The target is a DUF1667 domain-containing protein from Spirochaetota.

Target sequence: MSEMICITCPLGCHLSIQRISETEISVTGNRCSRGETYAKEELLFPKRVVTTTCRAVGLPAGAQAASLYAPRRVPVRTADAFPKEKIPELLKLAANLEVTLPVRRGEVLVRDALGTGIDLVATRTISCGEPS

Starting binder sequence: GKREIIHYLEPGIYMLKDARENSKSKNFRKIMNKIINQLKIMISLAKNGKYSKTRSLIKKLKKKLKKMSKKSIGSLSDVLMQYVPLLDEILEL

This is the structural model for those sequences.
Amino acid sequence: MSEMICITCPLGCHLSIQRISETEISVTGNRCSRGETYAKEELLFPKRVVTTTCRAVGLPAGAQAASLYAPRRVPVRTADAFPKEKIPELLKLAANLEVTLPVRRGEVLVRDALGTGIDLVATRTISCGEPS
Amino acid sequence: GKREIIHYLEPGIYMLKDARENSKSKNFRKIMNKIINQLKIMISLAKNGKYSKTRSLIKKLKKKLKKMSKKSIGSLSDVLMQYVPLLDEILEL
């Protein structure tokens, strides 16, 4: 039996969770269906797409011709659903990654991340200094 | 400079939008929208030179996200805990 806090509303229900099978759990303690849905979505799916940011480097010095978007972070995601058990390590990798601008949407930043066969890719094109 | 806050907040909004689009959970999406709206307010304040107010709101947001993250699991916990270091980086500007 597992416990978690529902955060879907201000009540903060304490959920008691019992796994019945790999595809079924029992949730109690929720005061509305949103708590049960939240628990099922987080516990029954073994993989999920991960989104985060990485540090941007290579910004041109004093670039007055730079676009209004001269971001210090690059938004990134896994190209496919990523194994849940490896997500903490992936987030640590991303936190230490430096992405050299410019970058294009879909560009592979880490190939075969953590041996999963799943790439980490940029979700936005960032053309440092380019007007848009 | 003080306008650097905007350059960190805007990519952070994109991260939250990406998280929102990748989730089928209505509750998760609602939480992402609430945070995004708060960040848009902060960006507007920063654009109007209200940096002290913006920094105060960032400190409040960080505390809320840390508390919420400790009470959550899965995708929500992952997103929230990633955002806290970003806010810390901004506060050190």
């Amino acid at each position: 039996m597992s416990e978690m806090i529902c955060i879907t509303c201000p009540l903060g229900c304490h959920l008691s969770i019992q796994r019945i099978s790999e595809t079924e759990i029992s949730v109690t303690g929720n005061r509305c269906s949103r708590g049960e849905t939240y628990a099922k979505e987080e516990l029954l799916f073994p993989k999920r797409v991960v989104t985060t940011t990485c540090r941007a480097v290579g910004l041109p010095a004093g670039a007055q011709a730079a676009s209004l978007y001269a971001p210090r972070r690059v938004p990134v995601r896994t190209a496919d659903a990523f194994p849940k058990e490896k997500i903490p390590e992936l987030l640590k990798l991303a936190a230490n990654l430096e992405v050299t601008l410019p970058v294009r949407r879909g560009e592979v930043l880490v190939r075969d991340a953590l041996g999963t066969g799943i790439d980490l890719v940029a979700t936005r094109t960032i053309s440092c200094g380019e007007p848009s | 400079g003080k306008r650097e806050i905007i350059h960190y907040l805007e990519p952070g909004i994109y991260m939250l939008k990406d998280a929102r689009e990748n989730s089928k959970s209505k509750n998760f999406r609602k939480i992402m929208n609430k945070i995004i709206n708060q960040l848009k307010i902060m960006i507007s304040l920063a654009k109007n030179g209200k940096y002290s107010k913006t920094r105060s709101l960032i400190k409040k947001l960080k505390k809320k996200l840390k508390k919420m993250s400790k009470k959550s699991i899965g995708s929500l916990s992952d997103v929230l805990m990633q955002y806290v270091p970003l806010l810390d980086e901004i506060l050190e500007l």

All structures and binding outcomes here are computed predictions, not measurements.

Does H7L leave the binder binding better or worse than the starting design? Better, by prediction. In the binder's first helix, His7 rests against target Ala70 and Arg72. Leucine keeps both, adds Tyr69 and Pro71, and gains a backbone-to-backbone hydrogen bond with Arg72. A nonpolar side chain seems to suit the ring and methyl surfaces of this loop. H7L is carried forward.

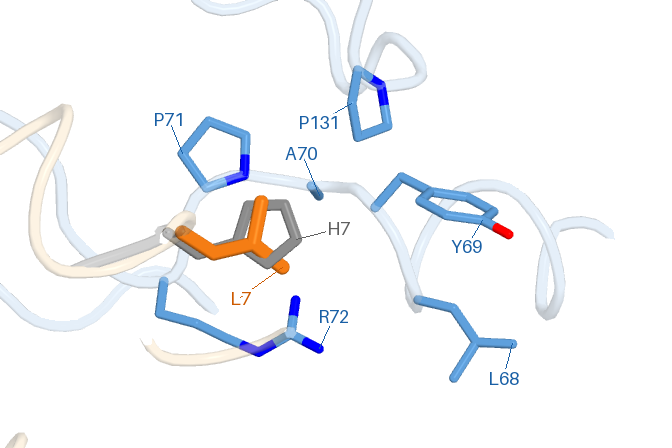
H7L beside target residues Leu68 to Arg72, with the old side chain gray, the new one orange and the target's residues blue. Each close-up shows one of several predicted models, with close polar atoms joined by dashes; a bond that most other predictions lack is treated as absent in the text.

Would the binder bind better or worse after N22W? Worse, in the model. Asn22, further along the first helix, only grazes target Val49, Thr51 and Arg77. Tryptophan lies against target Ile7 and Val49, but the added nonpolar contact does not pay, perhaps because the ring is too bulky here. Asn22 stays.

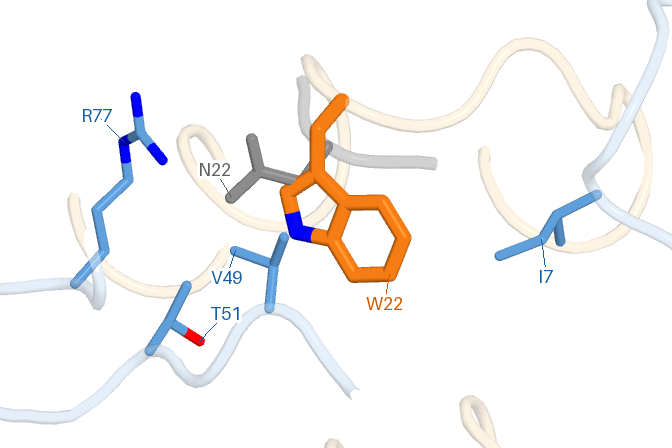
N22W with target Ile7, Val49, Thr51 and Arg77.

Does Y14H+D18G improve binding? No, predicted binding is far worse. In the first helix, Tyr14 covers target Pro75 and Arg124, while Asp18 touches Thr51, hydrogen-bonds to Thr123 and forms a salt bridge with Arg124. The variant cannot be placed on the target with confidence, so its contacts are unknown. Shrinking a ring and removing a carboxylate could both hurt, and this step cannot separate them. Neither is kept.

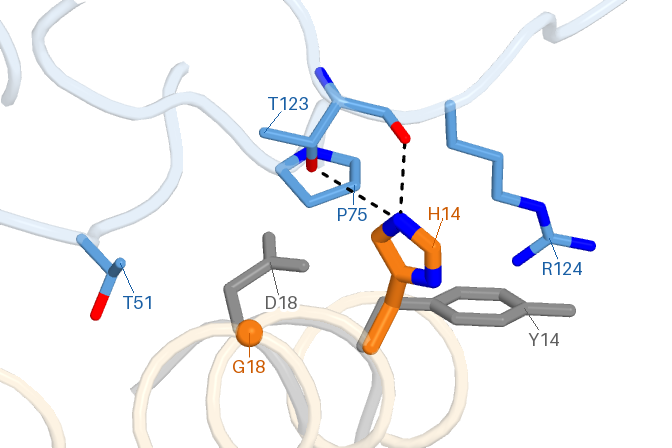
Y14H+D18G with target Thr51, Pro75, Thr123 and Arg124.

Does Y14W retain, exceed or fall short of the binding of the best design so far? It is predicted to exceed it. Tryptophan keeps tyrosine's contacts with target Pro75 and Arg124 and also reaches Pro71 and Ile126. The broader ring probably covers more of this largely nonpolar patch. Y14W joins H7L.

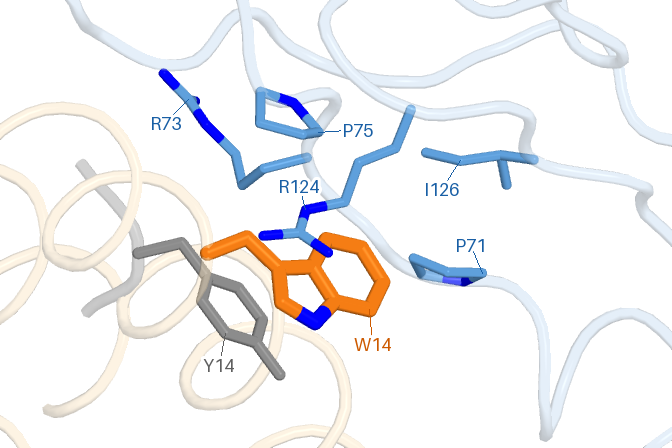
Y14W with target Pro71, Arg73, Pro75, Arg124 and Ile126.

Does D18G on its own leave binding better or worse? Worse, as computed. Asp18 sits against target Thr51 and Thr123 and hydrogen-bonds to the latter, whereas glycine retains only a faint contact with Thr51. The lost bond is a likely cause, and glycine also tends to loosen a helix. Asp18 stays.

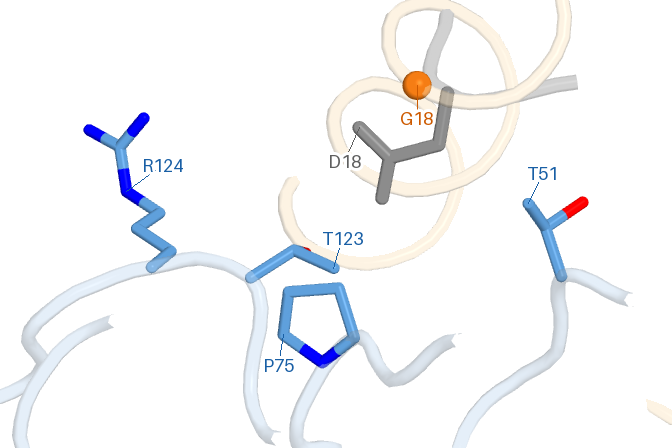
D18G with target Thr51, Pro75, Thr123 and Arg124.

Would the binder fare better or worse after M15A+D18K? Far worse, the prediction says. Met15, in the first helix, lies on target Thr52 and Thr53, and Asp18 holds the neighboring Thr51 and Thr123. The variant has no reliable modelled position. Alanine removes most of a side chain, and lysine reverses a charge near target Arg124, but their shares of the loss are unknown. Both are dropped.

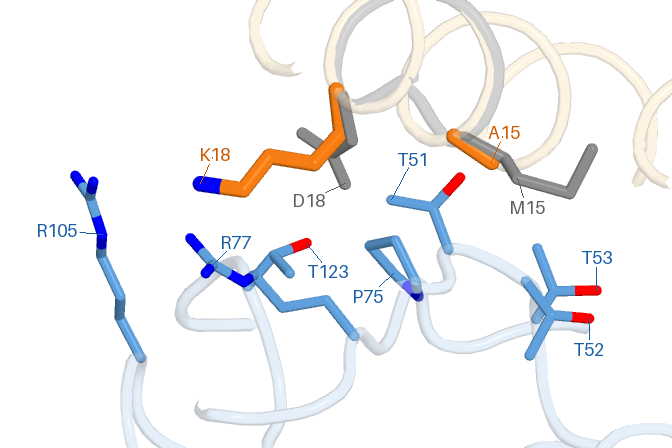
M15A+D18K laid onto the earlier design's pose, with target Thr51, Thr52, Thr53 and Thr123.

Does R3K improve binding? No, it is expected to be roughly neutral. Arg3, at the start of the first helix, just brushes target Tyr69, and lysine makes no lasting contact. The charge is preserved and there is little contact to lose. Arg3 stays.

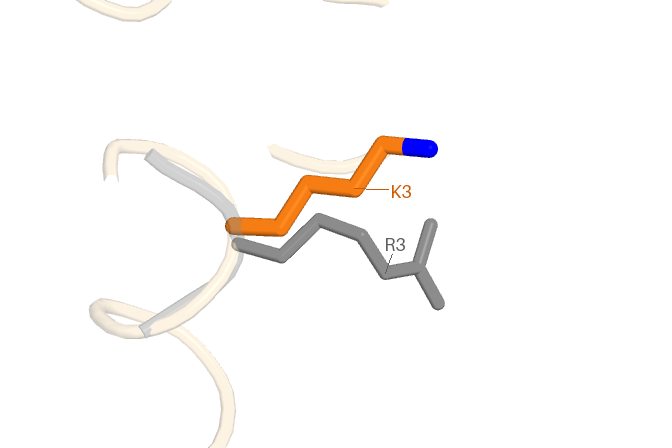
R3K, with no target residue close enough to be drawn.

Does K71R retain, exceed or fall short of the best design so far? It retains about the same predicted binding. Lys71, in the binder's third helix, has no consistent partner in this model. Arginine reaches target Ile5 and His14, yet these additional contacts bring no evident benefit. The mutation is not adopted.

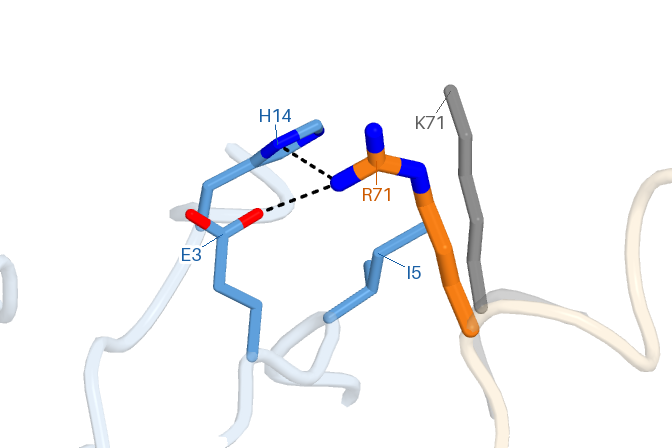
K71R with target Glu3, Ile5 and His14.

Does G74I leave binding better or worse? Worse, by prediction. Gly74, in the loop before the binder's fourth helix, lightly touches target Arg48. With isoleucine the binder shifts, the residue skims target Lys84 instead, and binder Gln82 loses its hydrogen bond to target Thr52. The loop may need glycine's small size or backbone freedom. Gly74 stays.

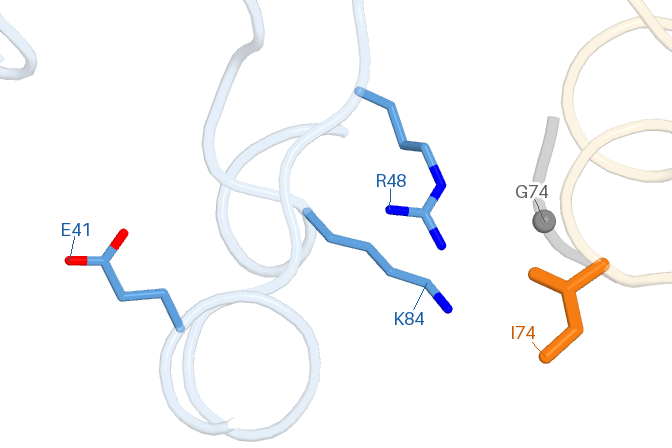
G74I with target Glu41, Arg48 and Lys84.

Would the binder bind better or worse after L7V? Worse, in the model. Valine keeps target Tyr69, Ala70 and Arg72, including the backbone hydrogen bond, but no longer reaches Pro71. Binder Glu4 also stops resting against target Arg72. Being nonpolar is apparently not enough, and leucine's extra length seems to count. Leu7 stays.

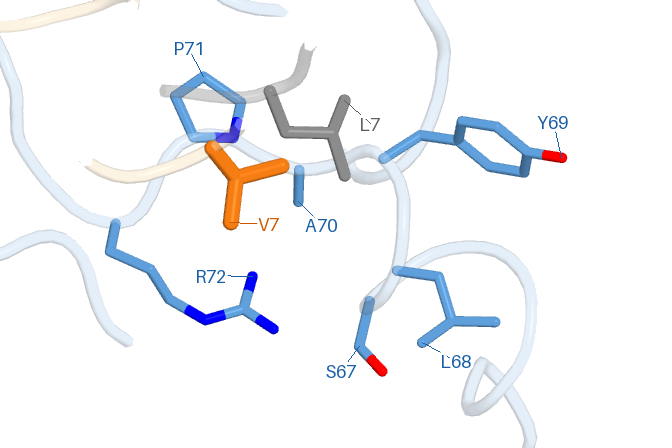
L7V with target residues Ser67 to Arg72.

Does M42A+L86Q improve binding? Yes, the predicted gain is large. Position 42, in the binder's second helix, has no regular target contact as either residue. In the fourth helix, Gln86 preserves leucine's contact with target Arg73 and adds a hydrogen bond to Thr53, a natural partner for an amide. Binder Asn27 also gains a hydrogen bond to the backbone of target Thr8. Glutamine offers the more visible explanation, but Ala42 could act through the binder's fold, and neither is tested alone. Both are carried forward.

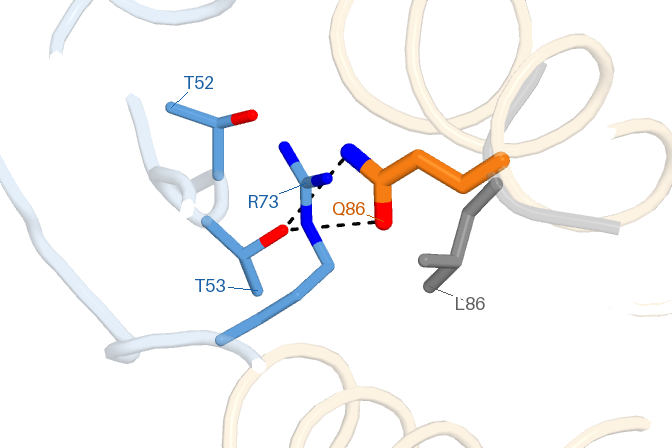
L86Q with target Thr52, Thr53 and Arg73.

Does S75P retain, exceed or fall short of the best design so far? It retains it, as computed. At the start of the fourth helix, the backbone of Ser75 hydrogen-bonds to target Glu42. Proline has no backbone NH to donate and leans on target Arg48 instead. Binder Asn27 loses its bonds to the backbone of target Ile7 and Thr8, so these bonds look dispensable or compensated. Ser75 stays.

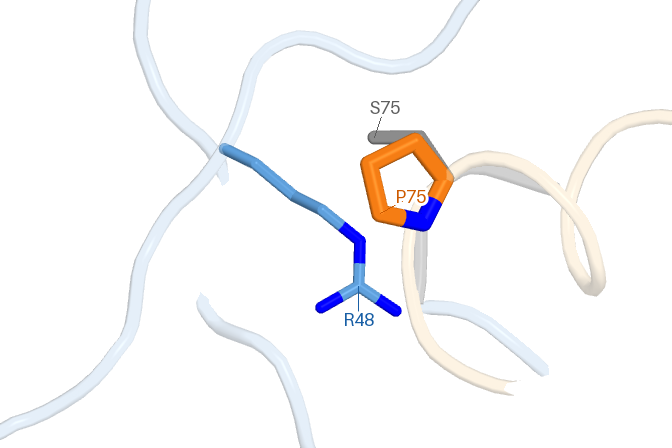
S75P with target Arg48.

Does L7N+S75P leave binding better or worse? Far worse, by prediction. Pro75 again trades target Glu42 for Arg48, and binder Asn27 loses its two bonds and its contact with target Thr8. Asn7 keeps all of leucine's partners and even adds hydrogen bonds to the backbone of target Leu68 and Ala70. Since S75P alone is neutral, the loss points to L7N, at least in this pairing. The new bonds may not repay the cost of taking a polar amide out of water. Neither mutation is kept.

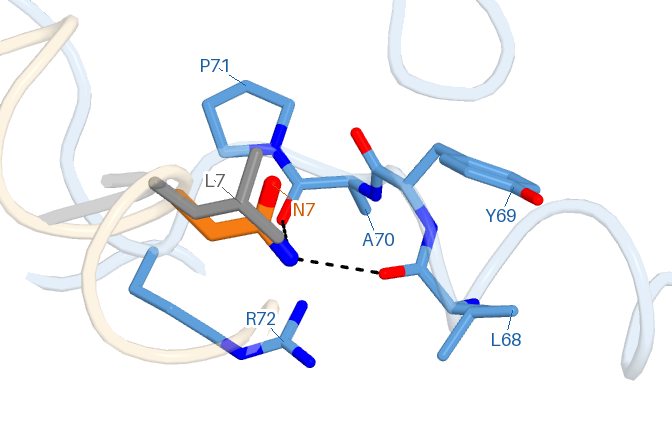
L7N with target residues Leu68 to Arg72.

Would the binder bind better or worse after R3H? Neither, it should be similar. Histidine gives up arginine's glancing contact with target Tyr69 and most of its charge. As with lysine, the result suggests that position 3 contributes little. Arg3 stays.

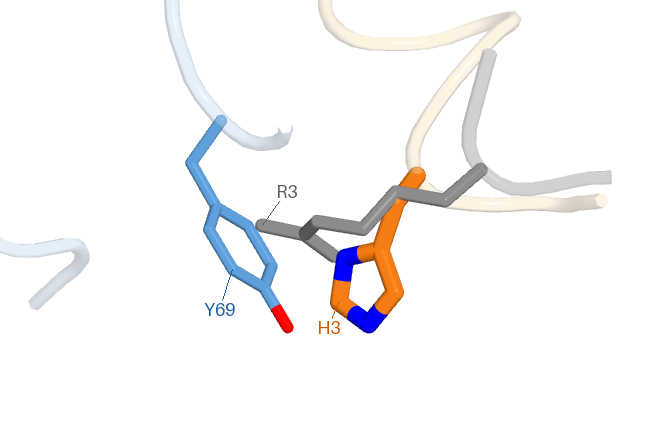
R3H with target Tyr69.

Does N22S+I35V improve binding? No, it is roughly neutral in the model. Ser22 settles against target Val49, replacing asparagine's light contacts, while position 35 in the second helix has no stable target partner before or after. Binder Asn27 loses its bond to target Ile7. Position 22 seems to accept a small polar residue more readily than tryptophan. The pair is not adopted.

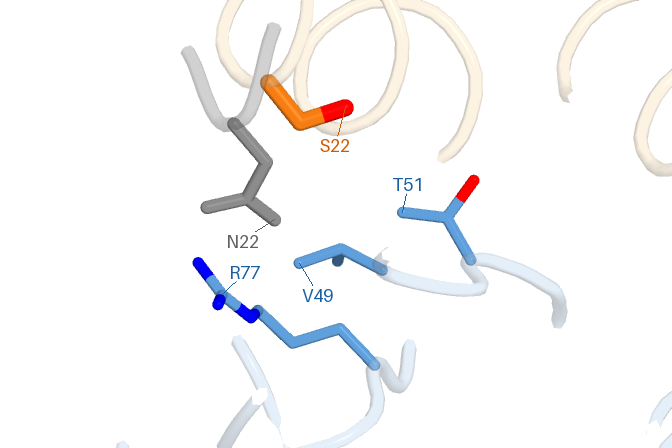
N22S with target Val49, Thr51 and Arg77.

Does M15V retain, exceed or fall short of the best design so far? It is predicted to fall far short. Valine touches the same target residues as methionine: Thr51, Thr52 and Thr53. Elsewhere, binder Leu7 loses target Ala70, and binder Asn27 its bond to target Thr8. The contacts alone hardly explain so large a drop, though a short, branched side chain may fit this strand less snugly than a long, flexible one. Met15 stays.

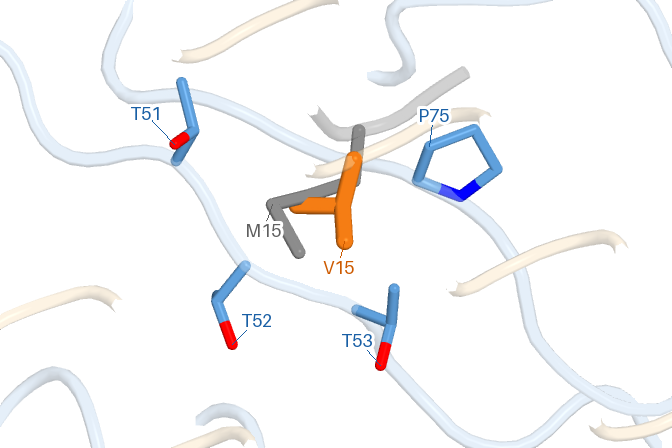
M15V with target Thr51, Thr52, Thr53 and Pro75.

Does M15A alone leave binding better or worse? Far worse, as computed. Of the target's three threonines, alanine reaches only Thr52. Binder Asp18 gains a salt bridge with target Arg124, while binder Asn27 loses both bonds to the target backbone. Alanine favors helices, so the two substitutions together suggest that methionine's reach is what matters. Met15 again stays.

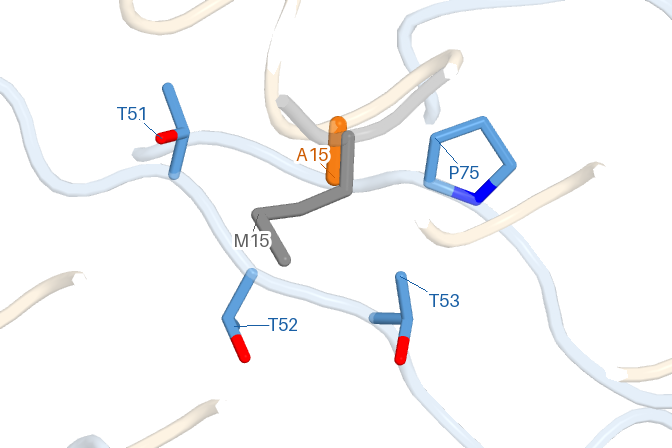
M15A with target Thr51, Thr52, Thr53 and Pro75.

Would the binder bind better or worse after M32F? Neither, it is expected to be similar. Position 32, in the second helix, has no persistent target contact with either nonpolar side chain. Binder Asn27 loses its bond to target Thr8 without apparent cost. Met32 stays.

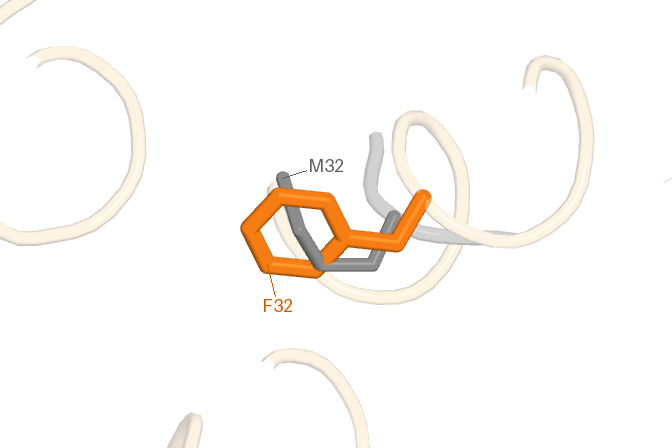
M32F, with no target residue close enough to be drawn.

Does I73H improve binding? No, predicted binding is about unchanged. In the loop before the fourth helix, Ile73 nestles against target Met4, Glu42 and Leu43. Histidine keeps only Met4, which suggests that the other contacts carry little weight. Ile73 stays.

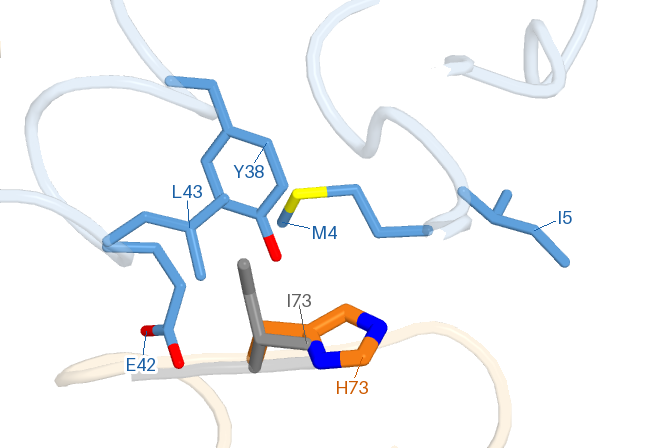
I73H with target Met4, Ile5, Tyr38, Glu42 and Leu43.

The best design overall carries H7L+Y14W+M42A+L86Q. It is predicted to bind far better than the starting design, with a confidently modelled interface.

Final binder sequence: GKREIILYLEPGIWMLKDARENSKSKNFRKIMNKIINQLKIAISLAKNGKYSKTRSLIKKLKKKLKKMSKKSIGSLSDVLMQYVPQLDEILEL

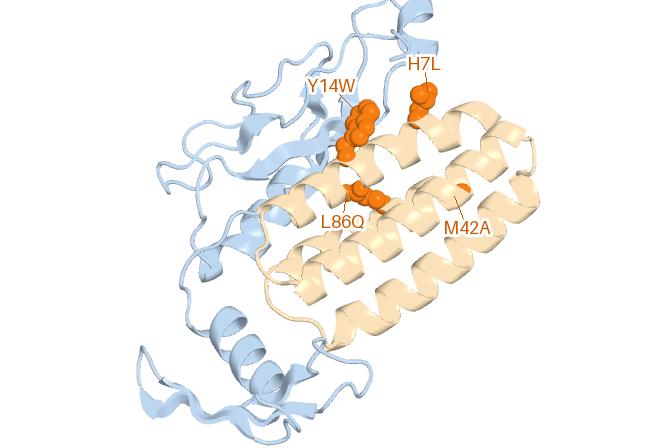
The final complex, with the target pale blue, the binder pale orange and the side chains that differ from the start as orange spheres.

On this target, the predictions favor a first helix with well-fitted nonpolar side chains: leucine at position 7 for the target's Tyr69 to Arg72 loop, tryptophan at 14 for target Pro71, Pro75, Arg124 and Ile126, and methionine at 15 for target Thr51 to Thr53. Beside them, they favor binder Asp18, hydrogen-bonded to target Thr123.

They also favor Gln86 in the fourth helix, bonded to target Thr53, though only as tested together with Ala42. Binder Glu4, Asp78 and Glu89 form modelled salt bridges with target Arg72, Arg48 and the Arg55 and Arg73 pair, respectively, but no step tests them directly.

The predictions argue against a shorter or polar residue at binder position 7, a shorter one at 15, glycine at 18, tryptophan at 22 and isoleucine in place of Gly74. Positions 3, 32, 71, 73 and 75 tolerate the substitutions tried. Extra contacts alone do not ensure better predicted binding, and the size and polarity of each side chain appear to matter more.